# A nanobody against the helical face of SirA

A tyrosine on one helix of SirA, the sporulation inhibitor of replication protein from Bacillaceae, is approached by two loops of the starting nanobody at once. Around it lies a largely helical site, with aromatic and aliphatic side chains bordered by charged ones. All structures here are models, and each stated effect on binding rests on a calculated interface score rather than an experiment.

Target sequence: MYEYSIYRIREEIANHYYHKSDILYRFLKEYESNKELLYLHGQFLYITNKFTQKIIELYLNKFLSKKISYKIEQSKIKIFNEKKSITLHINKNCINFRCESLHDAEELLFPVLRKFDPLLFVIGKKHINYGWISPITRLSNEQGNLVLYSSR

Starting nanobody: QVQLQESGGGLVQAGGSLRLSCAASGHTFSDNAMGWFRQAPGKEREFVGAIQVFIGFTSYADSVKDRFTISRDNAKNTVYLEMNNLKPEDTAVYYCAAAETLSIIRLRPSELDYWGQGTQVTVSS

A model of the two together, with the target as the first chain:
């Protein structure tokens, strides 16, 4: 199982750093490790938008595939089909989730999240895997098992 | 990758003002946090202030807060340190430094990737 965090990035910041995702990644990792530092917290609040769990729930209800089910227990949401499941934890600053692979997230979760906000940035918790959930505008081909855009 | 050149140092009387410049070349200016550091004889290099060039966030050491201002001119790839109400204890070599980061780094010189050569500021009583 792999753990990921999803951040909602303000449009001006996303447009500037889309192809410089390593810079954004390093900042978010530094923030995750140093939440008590006021300078980092102030910068984090400037570059991100908040999540509202009720809005995420509305998007799940409206846009989730008929073959995919979900259950809500306060801030915890389980999304599943016959073969696979993903558990999300939603707070105002990020969404945390666990999955066996990002291909499961792409099947169960990411299509709905793209309709909610295409400027979501995903980072791995204990391994280096990060990138954008959506393309912005390009004619590039995706490589192999990569799920995230402008990723590493 | 980034080359930094300070200018504007010199001799000034206490209470006076001086503006230092740091011109950056060889890299995308807007990707950097840029900081000012200073070193008096026999002392460690100390943080003065920094700016994140793209988002414009600044921070300052307590000793210079309200007297010093950092600004930028993106057309010239330059940051400025405007120093007002100068005191003899501000006498030092002033260094410009940069790193490709969103965070404003003020804690340690070791966290900066590129350094200028320094410019002398001397404040006479």
């Amino acid at each position: 199982m792999y753990e990921y965090s999803i951040y909602r990035i303000r449009e001006e910041i996303a447009n500037h750093y889309y192809h410089k995702s390593d810079i954004l990644y390093r900042f978010l990792k530094e923030y995750e490790s140093n939440k008590e530092l006021l300078y980092l917290h102030g910068q984090f609040l400037y570059i991100t938008n908040k999540f509202t769990q009720k809005i995420i729930e509305l998007y799940l209800n409206k846009f989730l595939s008929k073959k995919i089910s979900y259950k809500i227990e306060q801030s915890k949401i389980k999304i599943f089909n016959e073969k696979k499941s993903i558990t999300l934890h939603i707070n105002k600053n990020c969404i945390n989730f666990r999955c066996e692979s990002l291909h499961d997230a792409e099947e169960l979760l990411f299509p709905v999240l793209r309709k909610f906000d295409p400027l979501l940035f995903v980072i791995g918790k204990k391994h280096i895997n990060y990138g954008w959930i959506s393309p912005i505008t390009r004619l590039s081909n995706e490589q192999g098992n990569l799920v995230l855009y402008s990723s590493r | 990758q980034v080359q930094l050149q300070e200018s504007g140092g010199g001799l000034v009387q206490a209470g006076g003002s001086l503006r230092l410049s740091c011109a950056a070349s060889g890299h995308t200016f807007s990707d950097n946090a840029m900081g000012w550091f200073r070193q008096a004889p026999g002392k460690e290099r100390e943080f003065v202030g920094a700016i994140q060039v793209f988002i414009g966030f600044t921070s300052y050491a307590d000793s210079v807060k309200d007297r010093f201002t950092i600004s930028r001119d993106n057309a010239k790839n330059t940051v400025y340190l405007e120093m007002n109400n100068l005191k003899p204890e501000d006498t030092a070599v002033y260094y410009c430094a940069a790193a490709e980061t969103l965070s404003i780094i003020r804690l340690r010189p070791s966290e900066l990737d590129y350094w200028g050569q320094g410019t002398q500021v001397t404040v006479s009583s």

Residues are numbered sequentially along each chain, not by an antibody scheme. The tyrosine is target Tyr17. It hydrogen-bonds with binder Gln52 and lies against Phe54, both in CDR2, and it also meets Leu102 of CDR3. In CDR1, binder Asp31 forms a salt bridge with target Lys20. Each trial modifies the baseline, meaning the best design so far.

## 1. Positions 55, 57 and 100

Changing binder Ile55 to Val, Phe57 to Ile and Glu100 to Tyr is predicted to be severely damaging. In the baseline, both CDR2 residues rest on target Tyr46, Phe57 also covers Gly42 and Gln43, and Glu100 makes a backbone hydrogen bond to Arg26. The variant has no reliable pose, so the loss cannot be traced to one substitution.

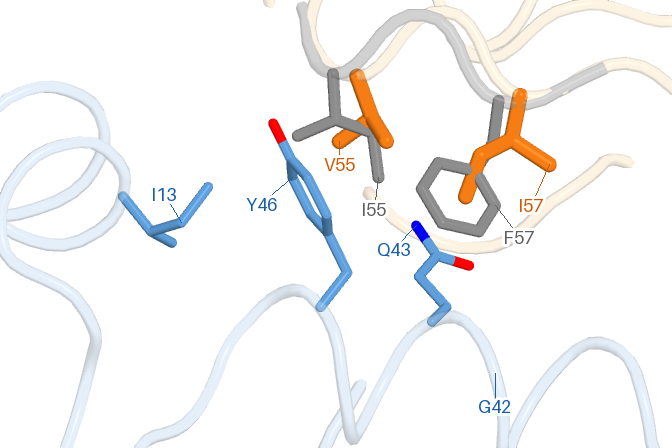
Binder Phe57 to Ile and Ile55 to Val near target Gly42, Gln43 and Tyr46, with old side chains gray, new ones orange and target residues blue. Throughout, dashed lines are the polar contacts of just the one model drawn; the text goes by what most predictions agree on, which may be fewer bonds.

## 2. Positions 54, 57, 100 and 104

Phe54 to Leu, Phe57 to Trp, Glu100 to Ala and Ile104 to Gly together are far inferior by the score. Baseline Phe54 spans target Glu12, Ile13, His16 and Tyr17, while Ile104 bonds through the backbone to Gln43. Leucine gives up the flat ring and glycine may loosen CDR3, but without a trustworthy pose these remain conjectures.

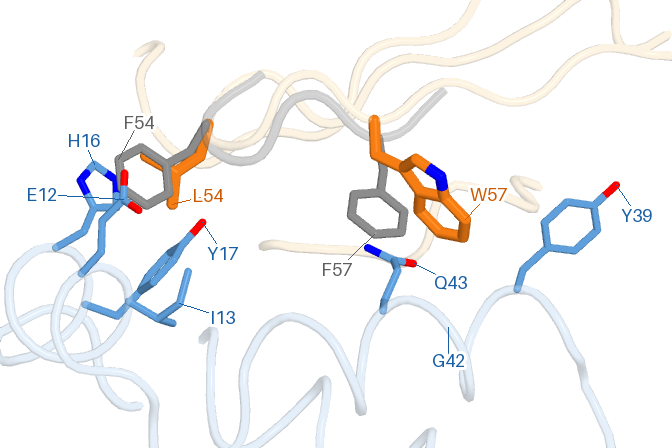
Binder Phe54 to Leu and Phe57 to Trp, overlaid on the earlier pose near target His16, Tyr17 and Gln43.

## 3. Positions 100, 101 and 105

Glu100 to Arg, Thr101 to Ser and Ile105 to Ser, all in CDR3, are computed to be favorable and become the baseline. Arg100 keeps the backbone bond to target Arg26, adds a salt bridge to Asp22 and lies along Ile23. Ser101, like the threonine, only brushes the target. Ser105 settles against target Leu40, where isoleucine had no lasting contact, and binder Arg106 reaches Leu37. The new ion pair plausibly outweighs repulsion from nearby Arg26, although no substitution is tested alone.

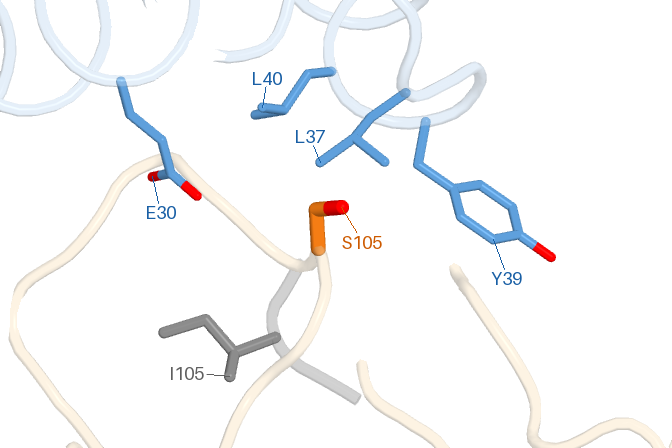
Binder Ile105 to Ser near target Leu37, Tyr39 and Leu40.

## 4. Position 55

Ile55 to Val alone is expected to hurt. Isoleucine touches target Gln43 and Tyr46, whereas valine, one carbon shorter, retains only Tyr46. Binder Arg106 also loses Leu37. The extra reach of isoleucine appears useful here.

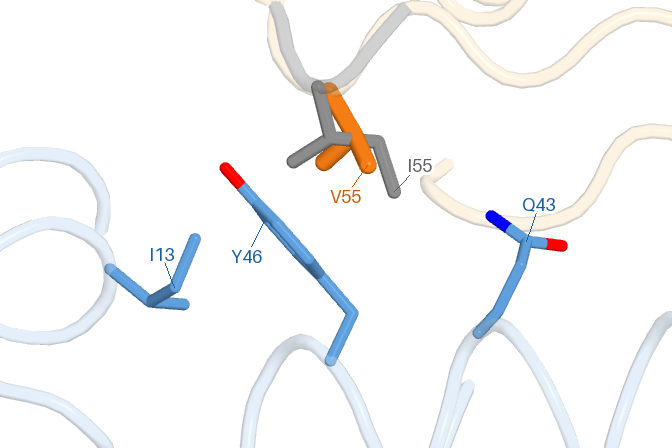
Binder Ile55 to Val beside target Ile13, Gln43 and Tyr46.

## 5. Position 54

Phe54 to Tyr is predicted to be tolerated, with no clear gain, and the baseline keeps phenylalanine. The new ring still rests on target His16 and Tyr17 but leaves Glu12 and Ile13. This suggests that the His16 and Tyr17 contacts are the more important ones.

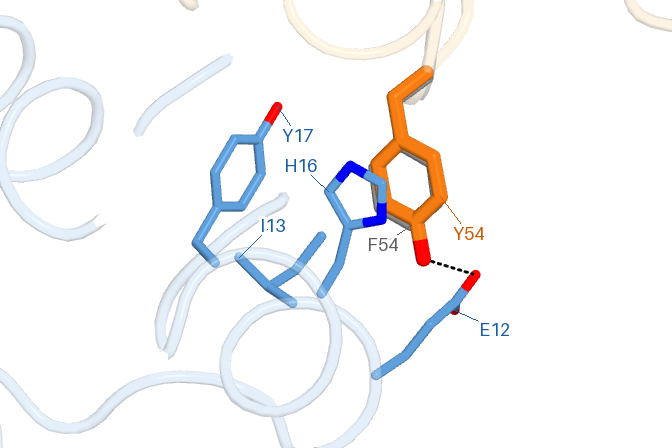
Binder Phe54 to Tyr beside target Glu12, Ile13, His16 and Tyr17.

## 6. Positions 30, 54 and 105

The combination of Ser30 to Asn, Phe54 to Ala and Ser105 to Lys is computed to be highly unfavorable. No dependable pose emerges. Ser30 in CDR1 only grazes target His16 and Tyr17, so likelier causes are the missing ring at 54 or a long, charged lysine where serine meets Leu40.

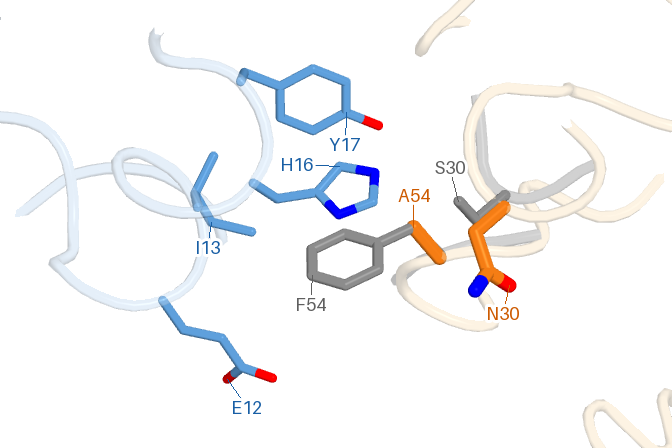
Binder Phe54 to Ala and Ser30 to Asn near target Ile13, His16 and Tyr17.

## 7. Position 102

Leu102 to Met is inferior by the score. Leucine sits among target Tyr17, Ile23, Leu24 and Phe27, with a backbone bond to Gln43. Methionine keeps most of this, trading Ile23 for Ile47. Elsewhere, binder Ser105 gains Tyr39 and Phe57 loses Gly42. These exchanges do not clearly explain the decline, though branched leucine may fit the hydrophobic patch better than a flexible chain.

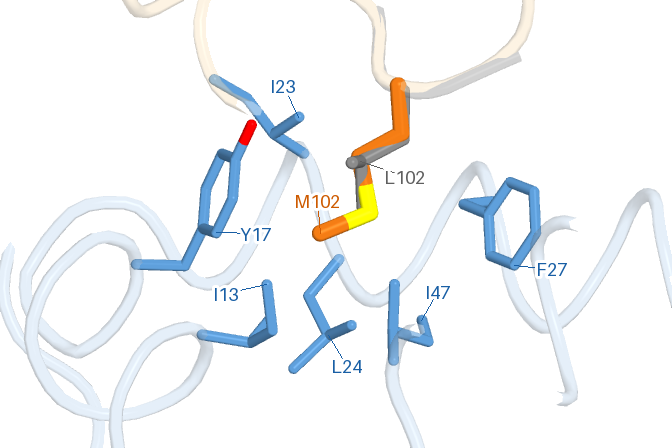
Binder Leu102 to Met among target Tyr17, Ile23, Leu24, Phe27 and Ile47.

## 8. Positions 54, 55 and 59

Phe54 to Tyr, Ile55 to Leu and Ser59 to Asp are together expected to hurt. Tyr54 again holds only target His16 and Tyr17. Leu55 keeps Tyr46 but loses Gln43, Asp59 rests on Tyr39 as serine does, and binder Phe57 slips off Gly42. Because Tyr54 alone is neutral, suspicion falls on the altered branching at 55 or the added charge at 59.

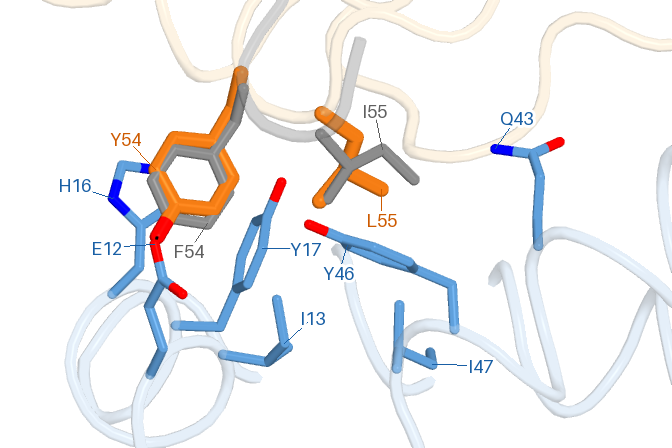
Binder Phe54 to Tyr and Ile55 to Leu near target His16, Tyr17, Gln43 and Tyr46.

## 9. Positions 30, 54, 100 and 101

Ser30 to Lys, Phe54 to Trp, Arg100 to His and Ser101 to Leu are predicted to be very damaging as a set. The model finds no convincing placement. Histidine is poorly suited to replace arginine's salt bridge with target Asp22, and the other substitutions add bulk near His16, Tyr17 and Ile23. Either effect could contribute.

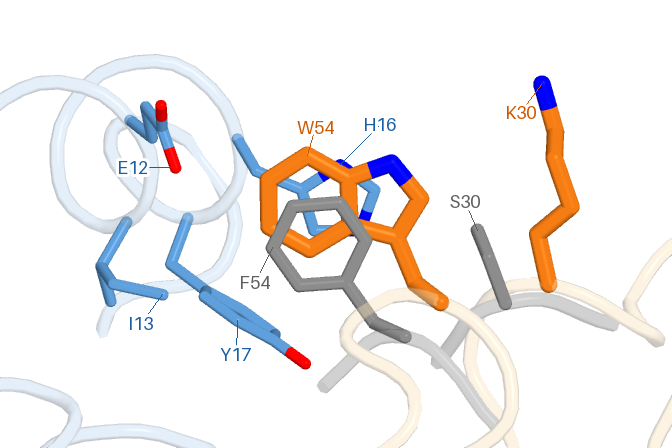
Binder Phe54 to Trp and Ser30 to Lys near target Glu12, His16 and Tyr17.

## 10. Position 54

By the score, Phe54 to Ser is greatly inferior. Serine forms a hydrogen bond with target Tyr17 but gives up all the packing from Glu12 to Tyr17. Taken with the neutral tyrosine result, this implies that the position needs a broad surface, which a small polar group cannot supply.

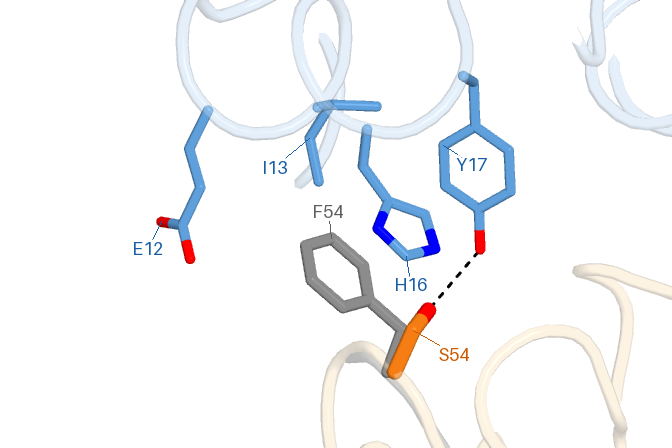
Binder Phe54 to Ser facing target Glu12, Ile13, His16 and Tyr17.

## 11. Position 52

Gln52 to Ala is predicted to be advantageous and is carried forward. The hydrogen bond to target Tyr17 disappears, and alanine only skims Gln43. Binder Ile104 gains Tyr39, while Leu102 loses Ile23 and Leu24. The contacts alone do not account for the benefit. Perhaps the smaller residue lets the loops settle differently, and the glutamine's bond never repays the cost of shedding water.

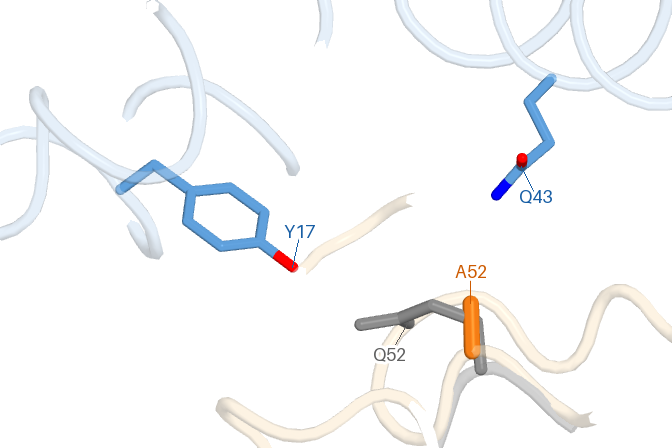
Binder Gln52 to Ala near target Tyr17 and Gln43.

## 12. Positions 54, 55 and 59

With Phe54 to His, Ile55 to Val and Ser59 to Asp, the design is computed to be strongly unfavorable. Its pose is too uncertain to interpret. Valine is already detrimental alone, and a smaller, more polar ring against target His16 and Tyr17, or a charge against Tyr39, may compound the loss.

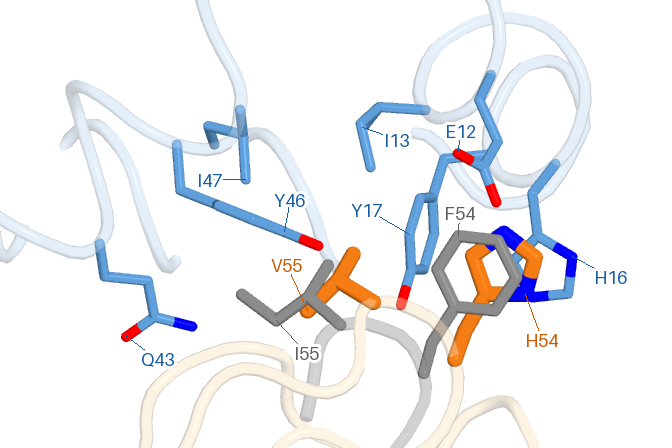
Binder Phe54 to His and Ile55 to Val near target His16, Tyr17, Gln43 and Tyr46.

## 13. Positions 30, 31, 58 and 100

Ser30 to Asn, Asp31 to Tyr, Thr58 to Ile and Arg100 to Phe are expected to hurt badly. Ser30 and Thr58 are marginal to the baseline interface. Asp31, however, pairs with target Lys20 and hydrogen-bonds to His16, and Arg100 pairs with Asp22. Removing both charges is a reasonable explanation, though no credible pose is available to check it.

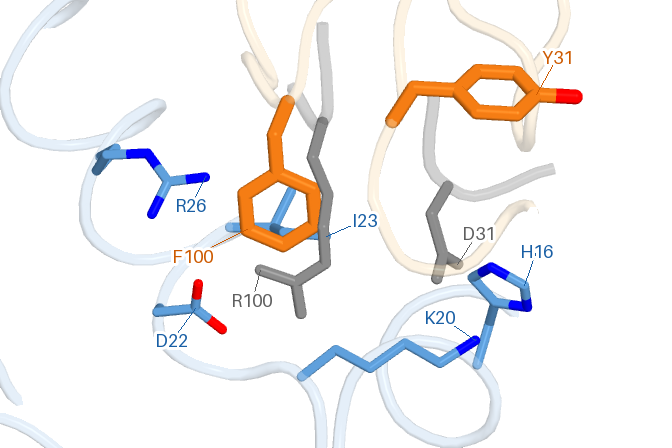
Binder Arg100 to Phe and Asp31 to Tyr, overlaid on the earlier pose near target Lys20, Asp22 and Arg26.

## 14. Positions 30, 57, 106 and 112

Ser30 to Glu, Phe57 to Ser, Arg106 to Lys and Leu112 to Tyr yield a design that is superior by the score and replaces the baseline. Ser57 keeps target Gln43 but relinquishes Gly42 and Tyr46. Glu30 still only grazes His16 and Tyr17. In CDR3, Lys106 makes a faint new approach to target Glu30, and Tyr112 has no persistent contact. The source of the gain is unclear, but in this setting position 57 can do without a ring.

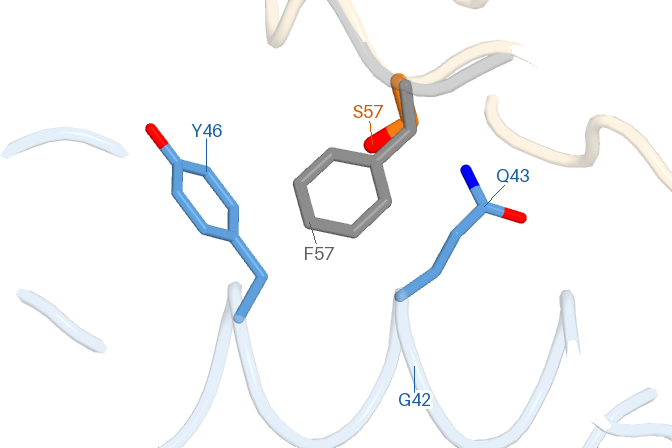
Binder Phe57 to Ser beside target Gly42, Gln43 and Tyr46.

## 15. Positions 103, 104 and 105

Ser103 to Lys, Ile104 to Asn and Ser105 to Lys are predicted to be heavily damaging. In the baseline, Ser103 hydrogen-bonds to target Glu30, Ile104 lies against Tyr39 and Gln43, and Ser105 meets Leu40. Lysine could in principle pair with that glutamate, yet the variant adopts no well-defined pose. Crowding and the loss of a hydrophobic side chain are possible reasons.

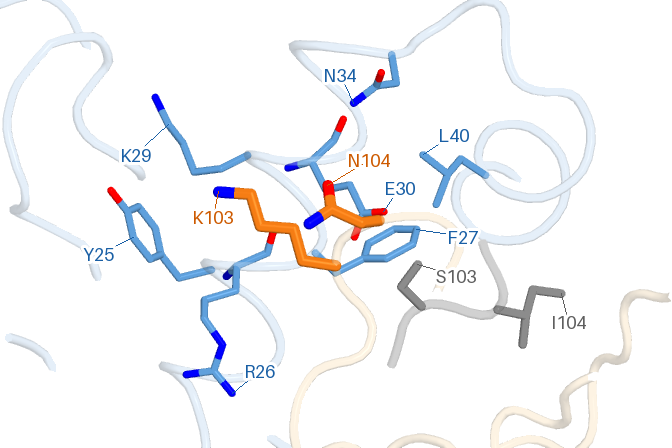
Binder Ser103 to Lys and Ile104 to Asn, overlaid on the earlier pose near target Phe27, Glu30 and Leu40.

## 16. Positions 31, 55 and 102

Changing Asp31 to Tyr, Ile55 to Tyr and Leu102 to Tyr leaves the design far inferior by the score. The substitutions remove the partner of target Lys20 and introduce large rings where aliphatic chains meet Tyr46, Tyr17 and Phe27. With the pose unresolved, their separate effects are unknown.

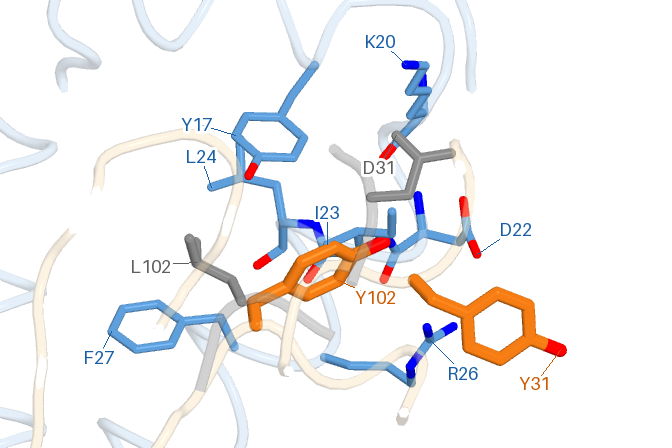
Binder Leu102 to Tyr and Asp31 to Tyr, overlaid on the earlier pose near target Tyr17, Lys20 and Phe27.

## What SirA asks of a binder

The best design carries the substitutions of trials 3, 11 and 14. It is far superior to the start by the score, and its interface is modelled with confidence.

Final nanobody: QVQLQESGGGLVQAGGSLRLSCAASGHTFEDNAMGWFRQAPGKEREFVGAIAVFIGSTSYADSVKDRFTISRDNAKNTVYLEMNNLKPEDTAVYYCAAARSLSISKLRPSEYDYWGQGTQVTVSS

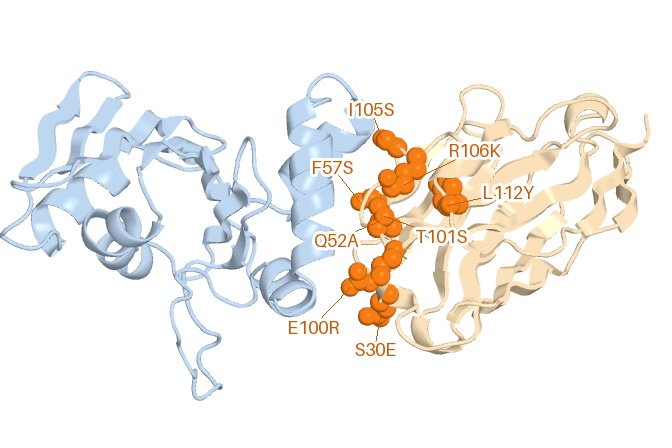
The final complex, with the target pale blue, the binder pale orange and side chains that differ from the start as orange spheres.

The predictions favor a hydrophobic core: phenylalanine or tyrosine at binder position 54 against target His16 and Tyr17, isoleucine at 55 against Tyr46, and leucine at 102 against Tyr17 and Phe27. Alanine is preferred to glutamine at 52, and serine suffices at 57. These preferences, apart from the last, rest on single substitutions.

Evidence for the surrounding positions comes from combined changes. It favors an acid at binder 31 for target Lys20 and arginine at 100 for Asp22. It also favors keeping Ser103 for target Glu30, Ile104 for Tyr39 and Gln43, and Ser105 for Leu40. Backbone hydrogen bonds from binder 100 to Arg26, from 102 and 104 to Gln43, and from framework Tyr60 to Tyr39 complete the modelled interface.

The predictions argue against serine at 54, valine at 55 and methionine at 102. Less directly, they discourage replacing the salt-bridging residues with aromatics or putting lysines at 103 and 105.